User: What surface does this minibinder cover on its target, an SH3b domain-containing protein?

Target: MSFTFPTVLRIFVAVLALQAFGAWAQQYVSVTAREANMRSGPGTQHAVQWSLSRGYPLQVLARRGEWLQVRDFERDTGWVHRSLTGKSTHKVVRASVANLRAQPRTGGRLLGRIERGEIVQRLARRGDWVQVQREGGQRGWVASRLLWGG

Starting binder: DSDDDEYERIAEYLWRQYQRAYRKLRRRRSDSDSDDDDDDYSYLPAKFPIFSKKEFLEFVKKFLSSSDDEARERFRRRLRRIRRVLRRDDDDD

Predicted structure:
């Protein structure tokens, strides 16, 4: 049994499609503007559903002109103008509460607790732990699974 | 009808509180842009619901007429975001 050129091309196209889909599904951005409106459609004529603060992490699902279709950690979808976003800089606490620790381990000294929906600046990663900084400047380590975003 | 009139008064009051919360949120977000601002704004919600007046009144009506605990809890979560913005003002006095 031999592979013909049409068969090899079909496999190549499928691999390219899988790579493009996977890369697109993993692309994260952060809001860079003070405020970003998340709208029901791609354009300023569409109703605003949510107001998002600077840093807010979003997963890019699609692009239509200057508009990104996005999803957030609560699985809400909508559209934001591309100019209001940039490279991923923040994560959001997806768990009901996340412990902030002085060391990147479960037994690390507890510095505080962060509630679901607070965004934190991503500073570093060490294994399954992410070093973060809260808006007030407090730094510490949070288990990666408790966070969402790039 | 008198029940509808009381609902309208409650809904208008809640709409005014929502508007206060949104204006305050926008002000506080503007203040947090300063590089030398030492204030902690982490209590402010990063995701805030935007309503037209019509959408807000419909949202309140659905909550008040619902016996579904899950629907009421979804409403309370949104209200908690709004109230969090307003409550911080009281604490600063």
């Amino acid at each position: 049994m031999s592979f013909t050129f049409p068969t090899v091309l079909r496999i190549f196209v499928a691999v390219l499609a899988l790579q493009a889909f996977g890369a697109w599904a993993q692309q994260y951005v952060s809001v860079t503007a003070r405020e970003a409106n998340m709208r029901s459609g791609p354009g300023t004529q569409h109703a605003v559903q949510w107001s998002l603060s600077r840093g807010y992490p979003l997963q890019v699902l699609a692009r239509r002109g200057e508009w990104l279709q996005v999803r957030d950690f609560e699985r809400d979808t909508g559209w934001v103008h591309r100019s209001l976003t940039g490279k991923s800089t923040h994560k959001v606490v997806r768990a009901s509460v996340a412990n902030l620790r002085a060391q990147p381990r479960t037994g690390g000294r507890l510095l505080g607790r962060i509630e679901r929906g607070e965004i934190v600046q991503r500073l570093a990663r060490r294994g399954d732990w992410v070093q973060v900084q809260r808006e007030g400047g407090q730094r510490g380590w949070v288990a990666s699974r408790l966070l969402w975003g790039g | 009808d008198s029940d509808d009139d009381e609902y309208e008064r409650i809904a208008e009051y809640l709409w005014r509180q929502y508007q206060r919360a949104y204006r305050k949120l926008r002000r506080r977000r503007s203040d947090s842009d300063s590089d030398d601002d030492d204030d902690d704004y982490s209590y402010l919600p990063a995701k805030f619901p935007i309503f037209s007046k019509k959408e807000f009144l419909e949202f309140v009506k659905k909550f008040l007429s619902s016996s579904d605990d899950e629907a009421r809890e979804r409403f309370r979560r949104r209200l908690r975001r709004i109230r969090r913005v307003l409550r911080r003002d009281d604490d600063d006095d």

Expert: It covers mostly beta strands, centered on target Q49 to S53, which pair with the backbone of binder residues 46 to 50. Beside target W50 lies an acidic patch, D72, E74 and D76, met by binder K47. The binder's first helix reaches target R34 and E35, while its second skims E135. All structures and outcomes here are computed, with no laboratory measurement behind them.

User: What do the binder edits S30N, Y41F, K47F and R78L do?

Expert: This candidate ranks far worse than the start, with no reliable pose. Phenylalanine cannot replace K47's salt bridges to the acidic patch, a plausible cause, though R78's packing on target W50 is also at stake.

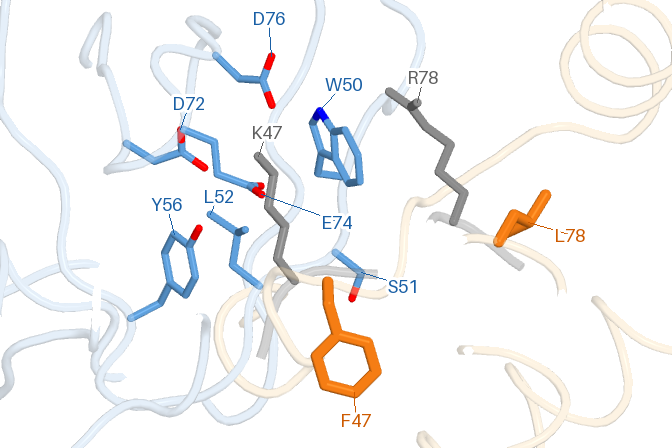
K47F and R78L overlaid on the earlier pose near target W50 and D72, with old side chains gray, new ones orange and target residues blue. In every panel, a dashed line is a polar contact in that particular model; the text follows the consensus of the predictions, so the two can differ.

User: And S32R, Y41K, S42K and F48H?

Expert: They are predicted to be very harmful, leaving the binder's placement uncertain. Of the replaced residues, only F48 makes firm contact, through its backbone to target S51. Histidine could keep that bond, so the contacts don't explain the result.

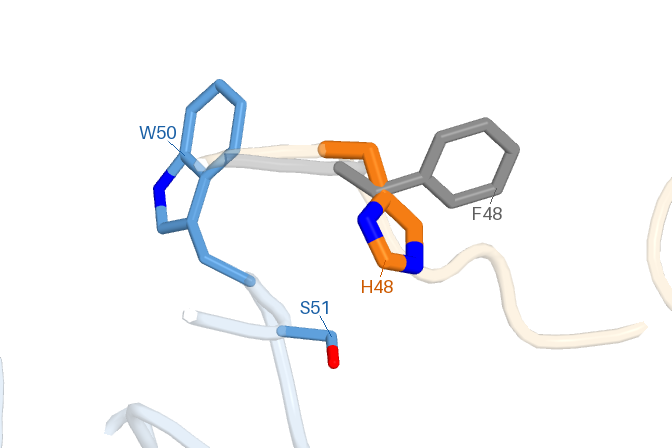
F48H beside target W50 and S51.

User: How about Y22F, Y41Q, I50L and R81S?

Expert: The modelled interface deteriorates. F22 lacks the hydroxyl that bonds to target E35, S81 loses the salt bridge to target E74, and L50 gives up target Q49 and W50. Any of these losses could contribute.

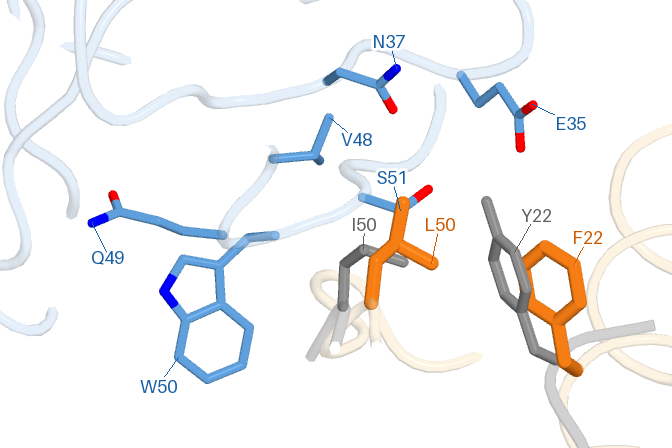
I50L and Y22F with target E35, V48, Q49 and W50.

User: What about R26Q, R29A, F48M and P49K?

Expert: By the model, this candidate is much less likely to bind, and no dependable pose emerges. The edits remove the arginines that pair with target E35 and hydrogen-bond to target S51, perhaps loosening the first helix while also altering the binder's strand.

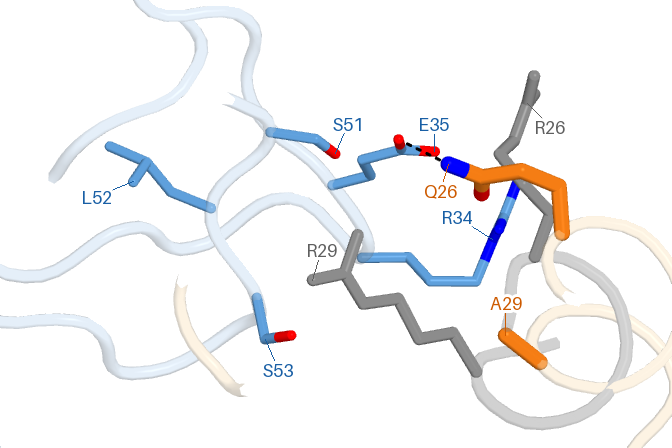
R29A and R26Q near target R34, E35 and S51.

User: Do S30Q, Y41R and S42Y change anything?

Expert: They are predicted to be harmless but no advance, so the start remains the incumbent. Q30 rests against target R34 as serine does, and binder positions 41 and 42 give up only glancing contacts.

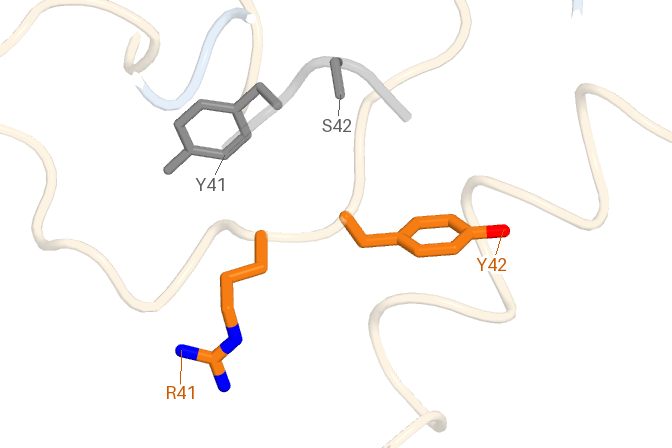
S42Y and Y41R, with the old binder overlaid on the new pose.

User: How do R29Q, D33S, Y41R and P49I fare?

Expert: They rank far worse, without a trustworthy pose. In the incumbent, R29 bonds to target S51, D33 pairs with target R34 and R54, and P49 lies against target W50. Y41R is tolerated in the previous candidate, so suspicion falls on the other edits.

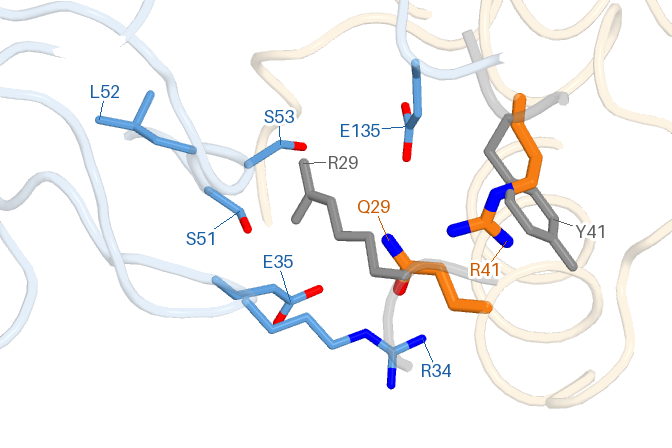
R29Q and Y41R with target R34, S51, S53 and E135.

User: What happens with R26P, S30Q, K47P and F48M?

Expert: They are predicted to destabilize the complex severely, and the pose is unresolved. Proline removes the charges facing target E35 and the acidic patch. Lacking a backbone amide hydrogen, it may also disturb the binder's helix and strand.

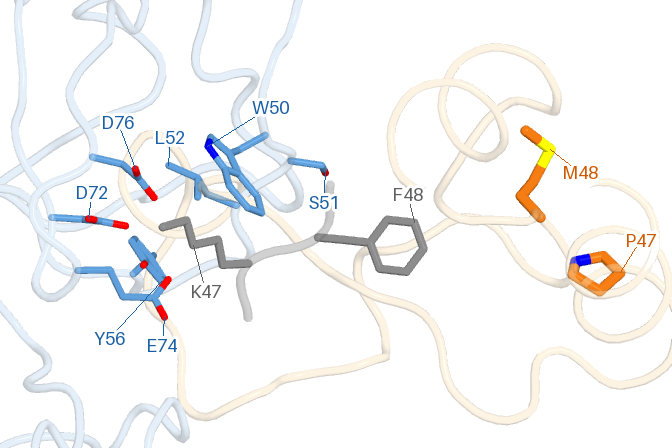
K47P and F48M overlaid on the earlier pose near target W50, S51 and D72.

User: And R29N, S30W, P49Q and I50L?

Expert: This candidate ranks far worse and cannot be placed with confidence. Binder R29, P49 and I50 all hold the target's central strand, so reshaping them together may spoil that fit.

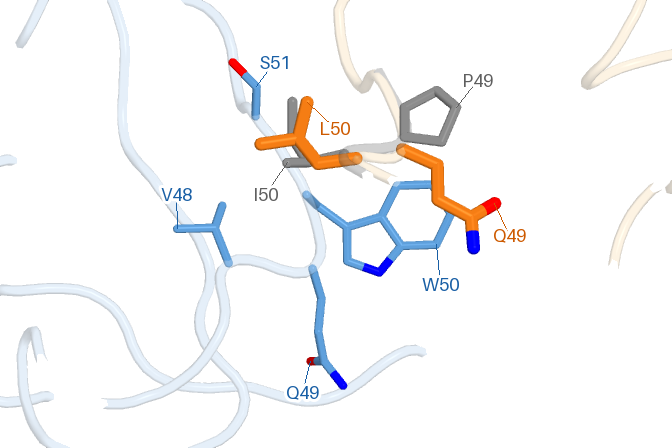
I50L and P49Q along target V48 to S51.

User: What do R26A, K47R and F48L give?

Expert: A candidate much less likely to bind, by the model. Alanine cannot form R26's salt bridge to target E35. R47 keeps its charge, but without a credible pose its contacts are unknown.

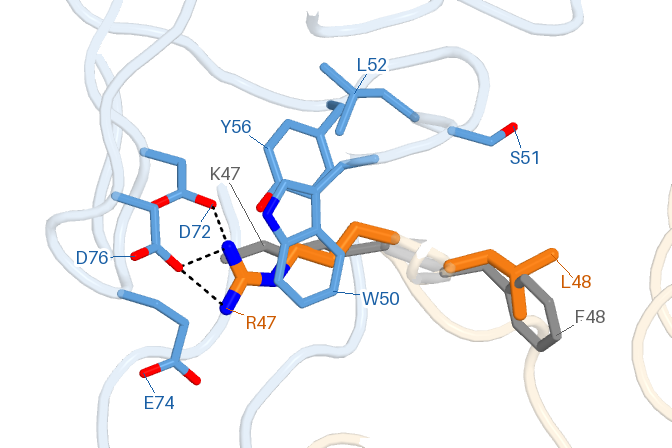
K47R and F48L near target W50, Y56 and D76.

User: What if K47R and F48L come with P49E?

Expert: The modelled interface deteriorates sharply. R47 pairs with target D72 and D76 but loses lysine's salt bridge to E74 and packing on L52, suggesting that arginine's broad tip fits less well. Binder D33 also loses its salt bridges, and R78 leaves target W50, although L48 and E49 retain the old contacts.

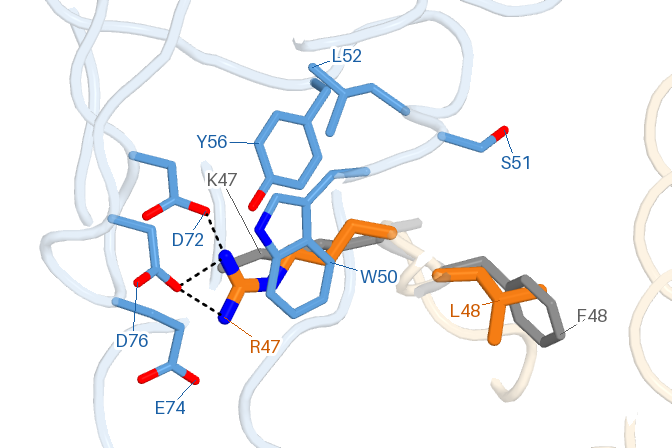
K47R and F48L with target L52, D72, E74 and D76.

User: How about R28L, Y41R, S42R and I50V?

Expert: This candidate ranks better and becomes the incumbent. R42 packs against target R134 and E135, which serine only grazes, despite R134's like charge. The smaller V50 keeps the backbone bond to target Q49 and most of the packing, while L28 makes no lasting contact. R42's reach may help, but no edit is isolated.

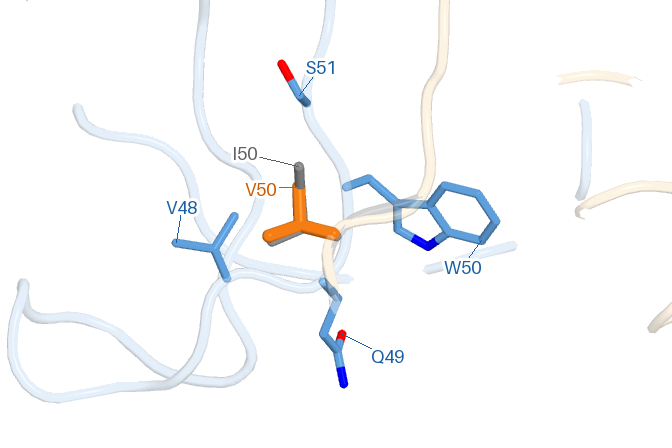
I50V against target V48, Q49, W50 and S51.

User: From there, what do R26M, R42Y, F48N and R81N do?

Expert: They are predicted to be very harmful. Neutral M26 and N81 lose the salt bridges to target E35 and E74, and Y42 loses the packing on target R134 and E135. N48 keeps its backbone bond, which evidently does not suffice.

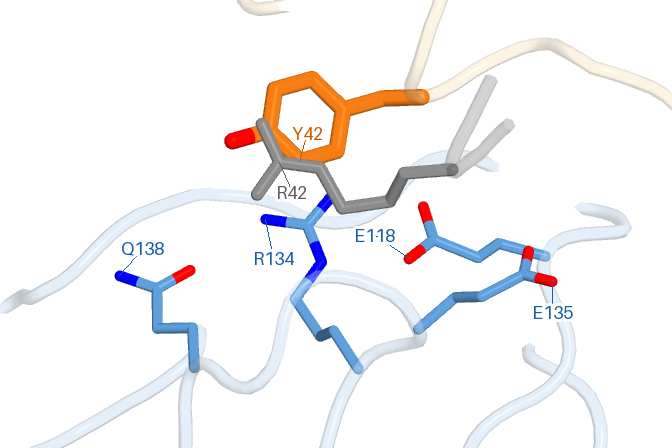
R42Y near target E118, R134 and E135.

User: And D38S, D39E and A71I?

Expert: These are predicted to be helpful and are carried forward. S38 only brushes target E135 and G136, as aspartate does, and E39 and I71 make no persistent contact. The effect may be indirect, since binder R42 gains packing on target E118, and binder R81 on target W50.

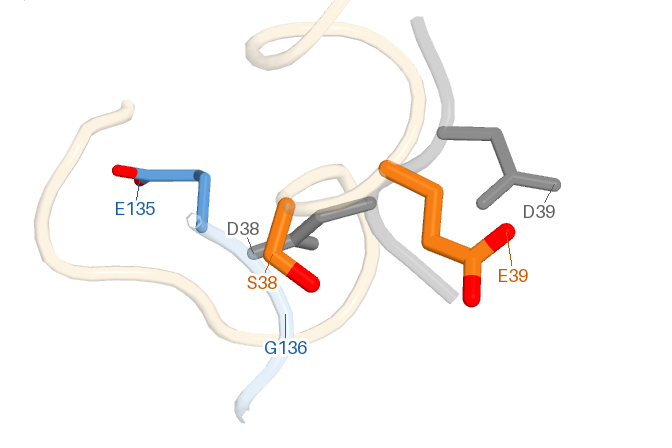
D38S and D39E near target E135 and G136.

User: What about K53Y, L79M and R81I?

Expert: The ranking is essentially unchanged, and the incumbent stays. Binder positions 53 and 79 lie off the interface. I81 loses the salt bridge to target E74 but still touches W50, suggesting that this bridge is dispensable here.

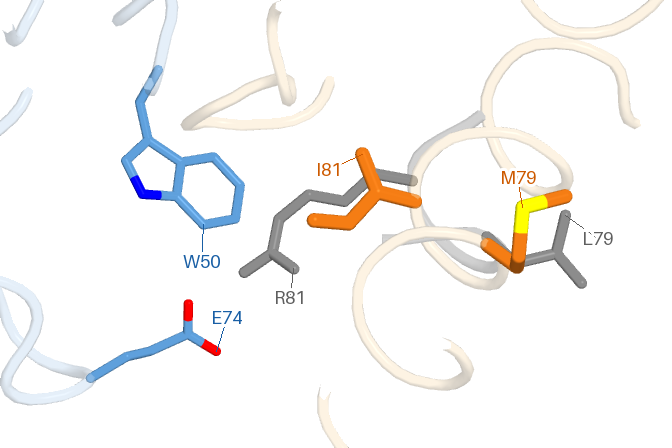
R81I and L79M with target W50 and E74.

User: How do P45L, R77H and R81K compare?

Expert: They rank worse. H77 gains contacts with target W50, E74 and D76, while L45 and K81 keep the old ones. The cost may lie in the second helix, where R41 loses a salt bridge to target E135 and R42 leaves target E118 and R134.

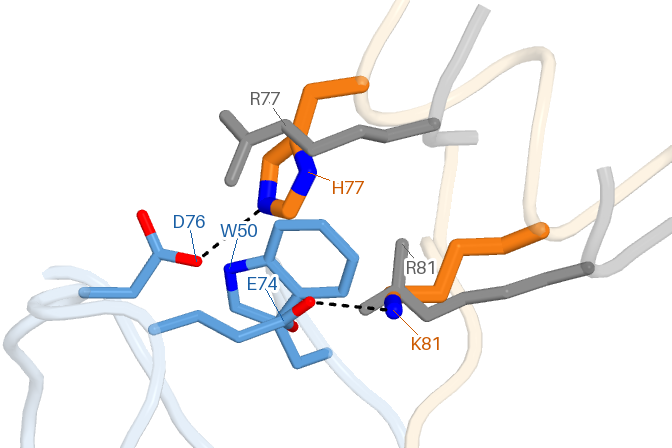
R81K and R77H beside target W50, E74 and D76.

User: And R26W, R29K and K47R?

Expert: They are predicted to destabilize the complex greatly. W26 loses target E35; K29 still pairs with it but drops the hydrogen bonds to target S51 and S53. R47 again misses target L52 and the E74 salt bridge, so conserving charge need not conserve contacts.

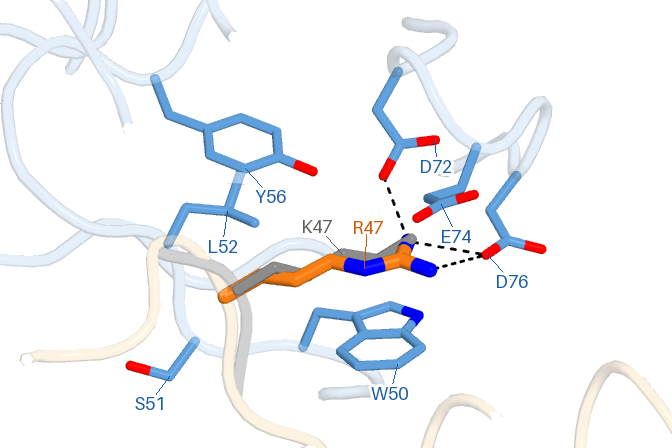
K47R among target W50, L52, D72, E74 and D76.

User: What comes of R29T, R42H and K47Q?

Expert: Binding is far less likely, by the model, with no convincing pose. Neutral glutamine cannot balance the target's acidic patch, and the shorter T29 and H42 may fall short of the arginines' partners.

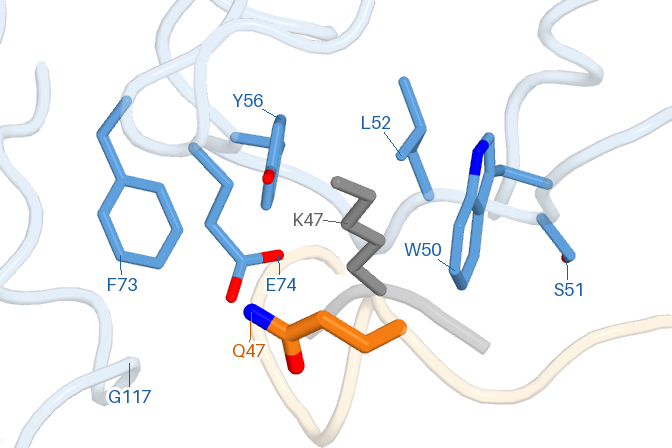
K47Q overlaid on the earlier pose near target W50, Y56 and E74.

User: What about R29K, A46F and R81K?

Expert: This candidate ranks about level with the incumbent, which stays. F46 keeps its backbone bond to target S53 and extends its packing to target E118 and E135. That may offset K29's loss of target E35 and S51, while K81 preserves arginine's contacts.

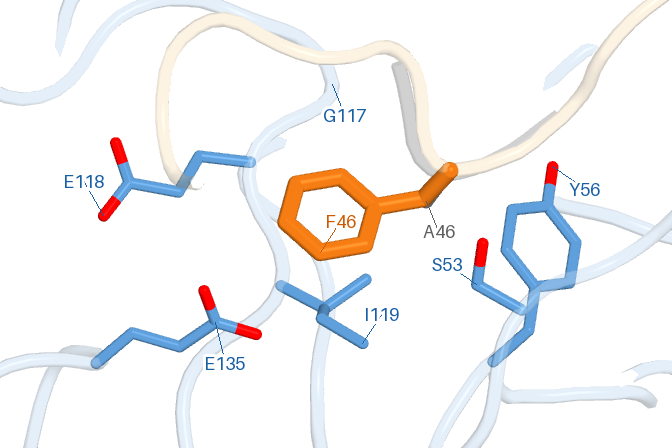
A46F with target S53, Y56, E118, I119 and E135.

User: Which design is best overall?

Expert: The one carrying R28L, D38S, D39E, Y41R, S42R, I50V and A71I. It ranks better than the start, and its interface is predicted with confidence.

Final binder: DSDDDEYERIAEYLWRQYQRAYRKLRRLRSDSDSDDDSEDRRYLPAKFPVFSKKEFLEFVKKFLSSSDDEIRERFRRRLRRIRRVLRRDDDDD

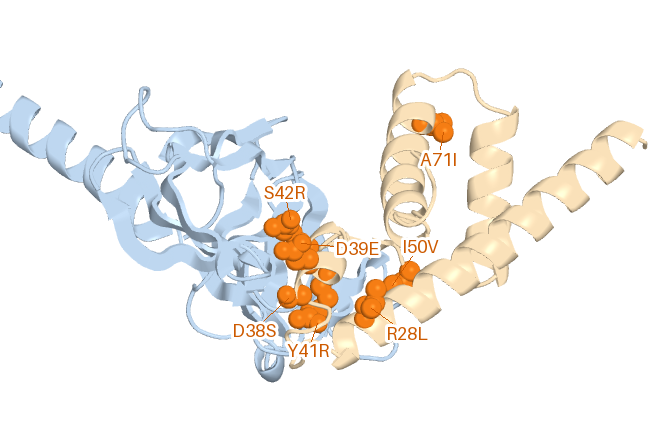
The final complex, with the target pale blue, the binder pale orange and side chains that differ from the start as orange spheres.

User: What does this target want from a binder?

Expert: The predictions favor backbone pairing between binder residues 46 to 50 and the target's central strand, with lysine at 47 facing the acidic patch, then phenylalanine, proline, and valine or isoleucine. They also favor binder arginines at 26 and 29 for target E35, S51 and S53, and side chains at 78 and 81 that can pack on target W50. Arginines at binder 41 and 42 extend the best design toward target E135.

The edits to avoid are those at binder R26, K47, F48 and P49: every candidate changing any of them ranks far worse, though always with other edits alongside. There seems to be more latitude at binder 30, 46 and 81, where glutamine, phenylalanine and isoleucine, respectively, appear in candidates that hold their rank.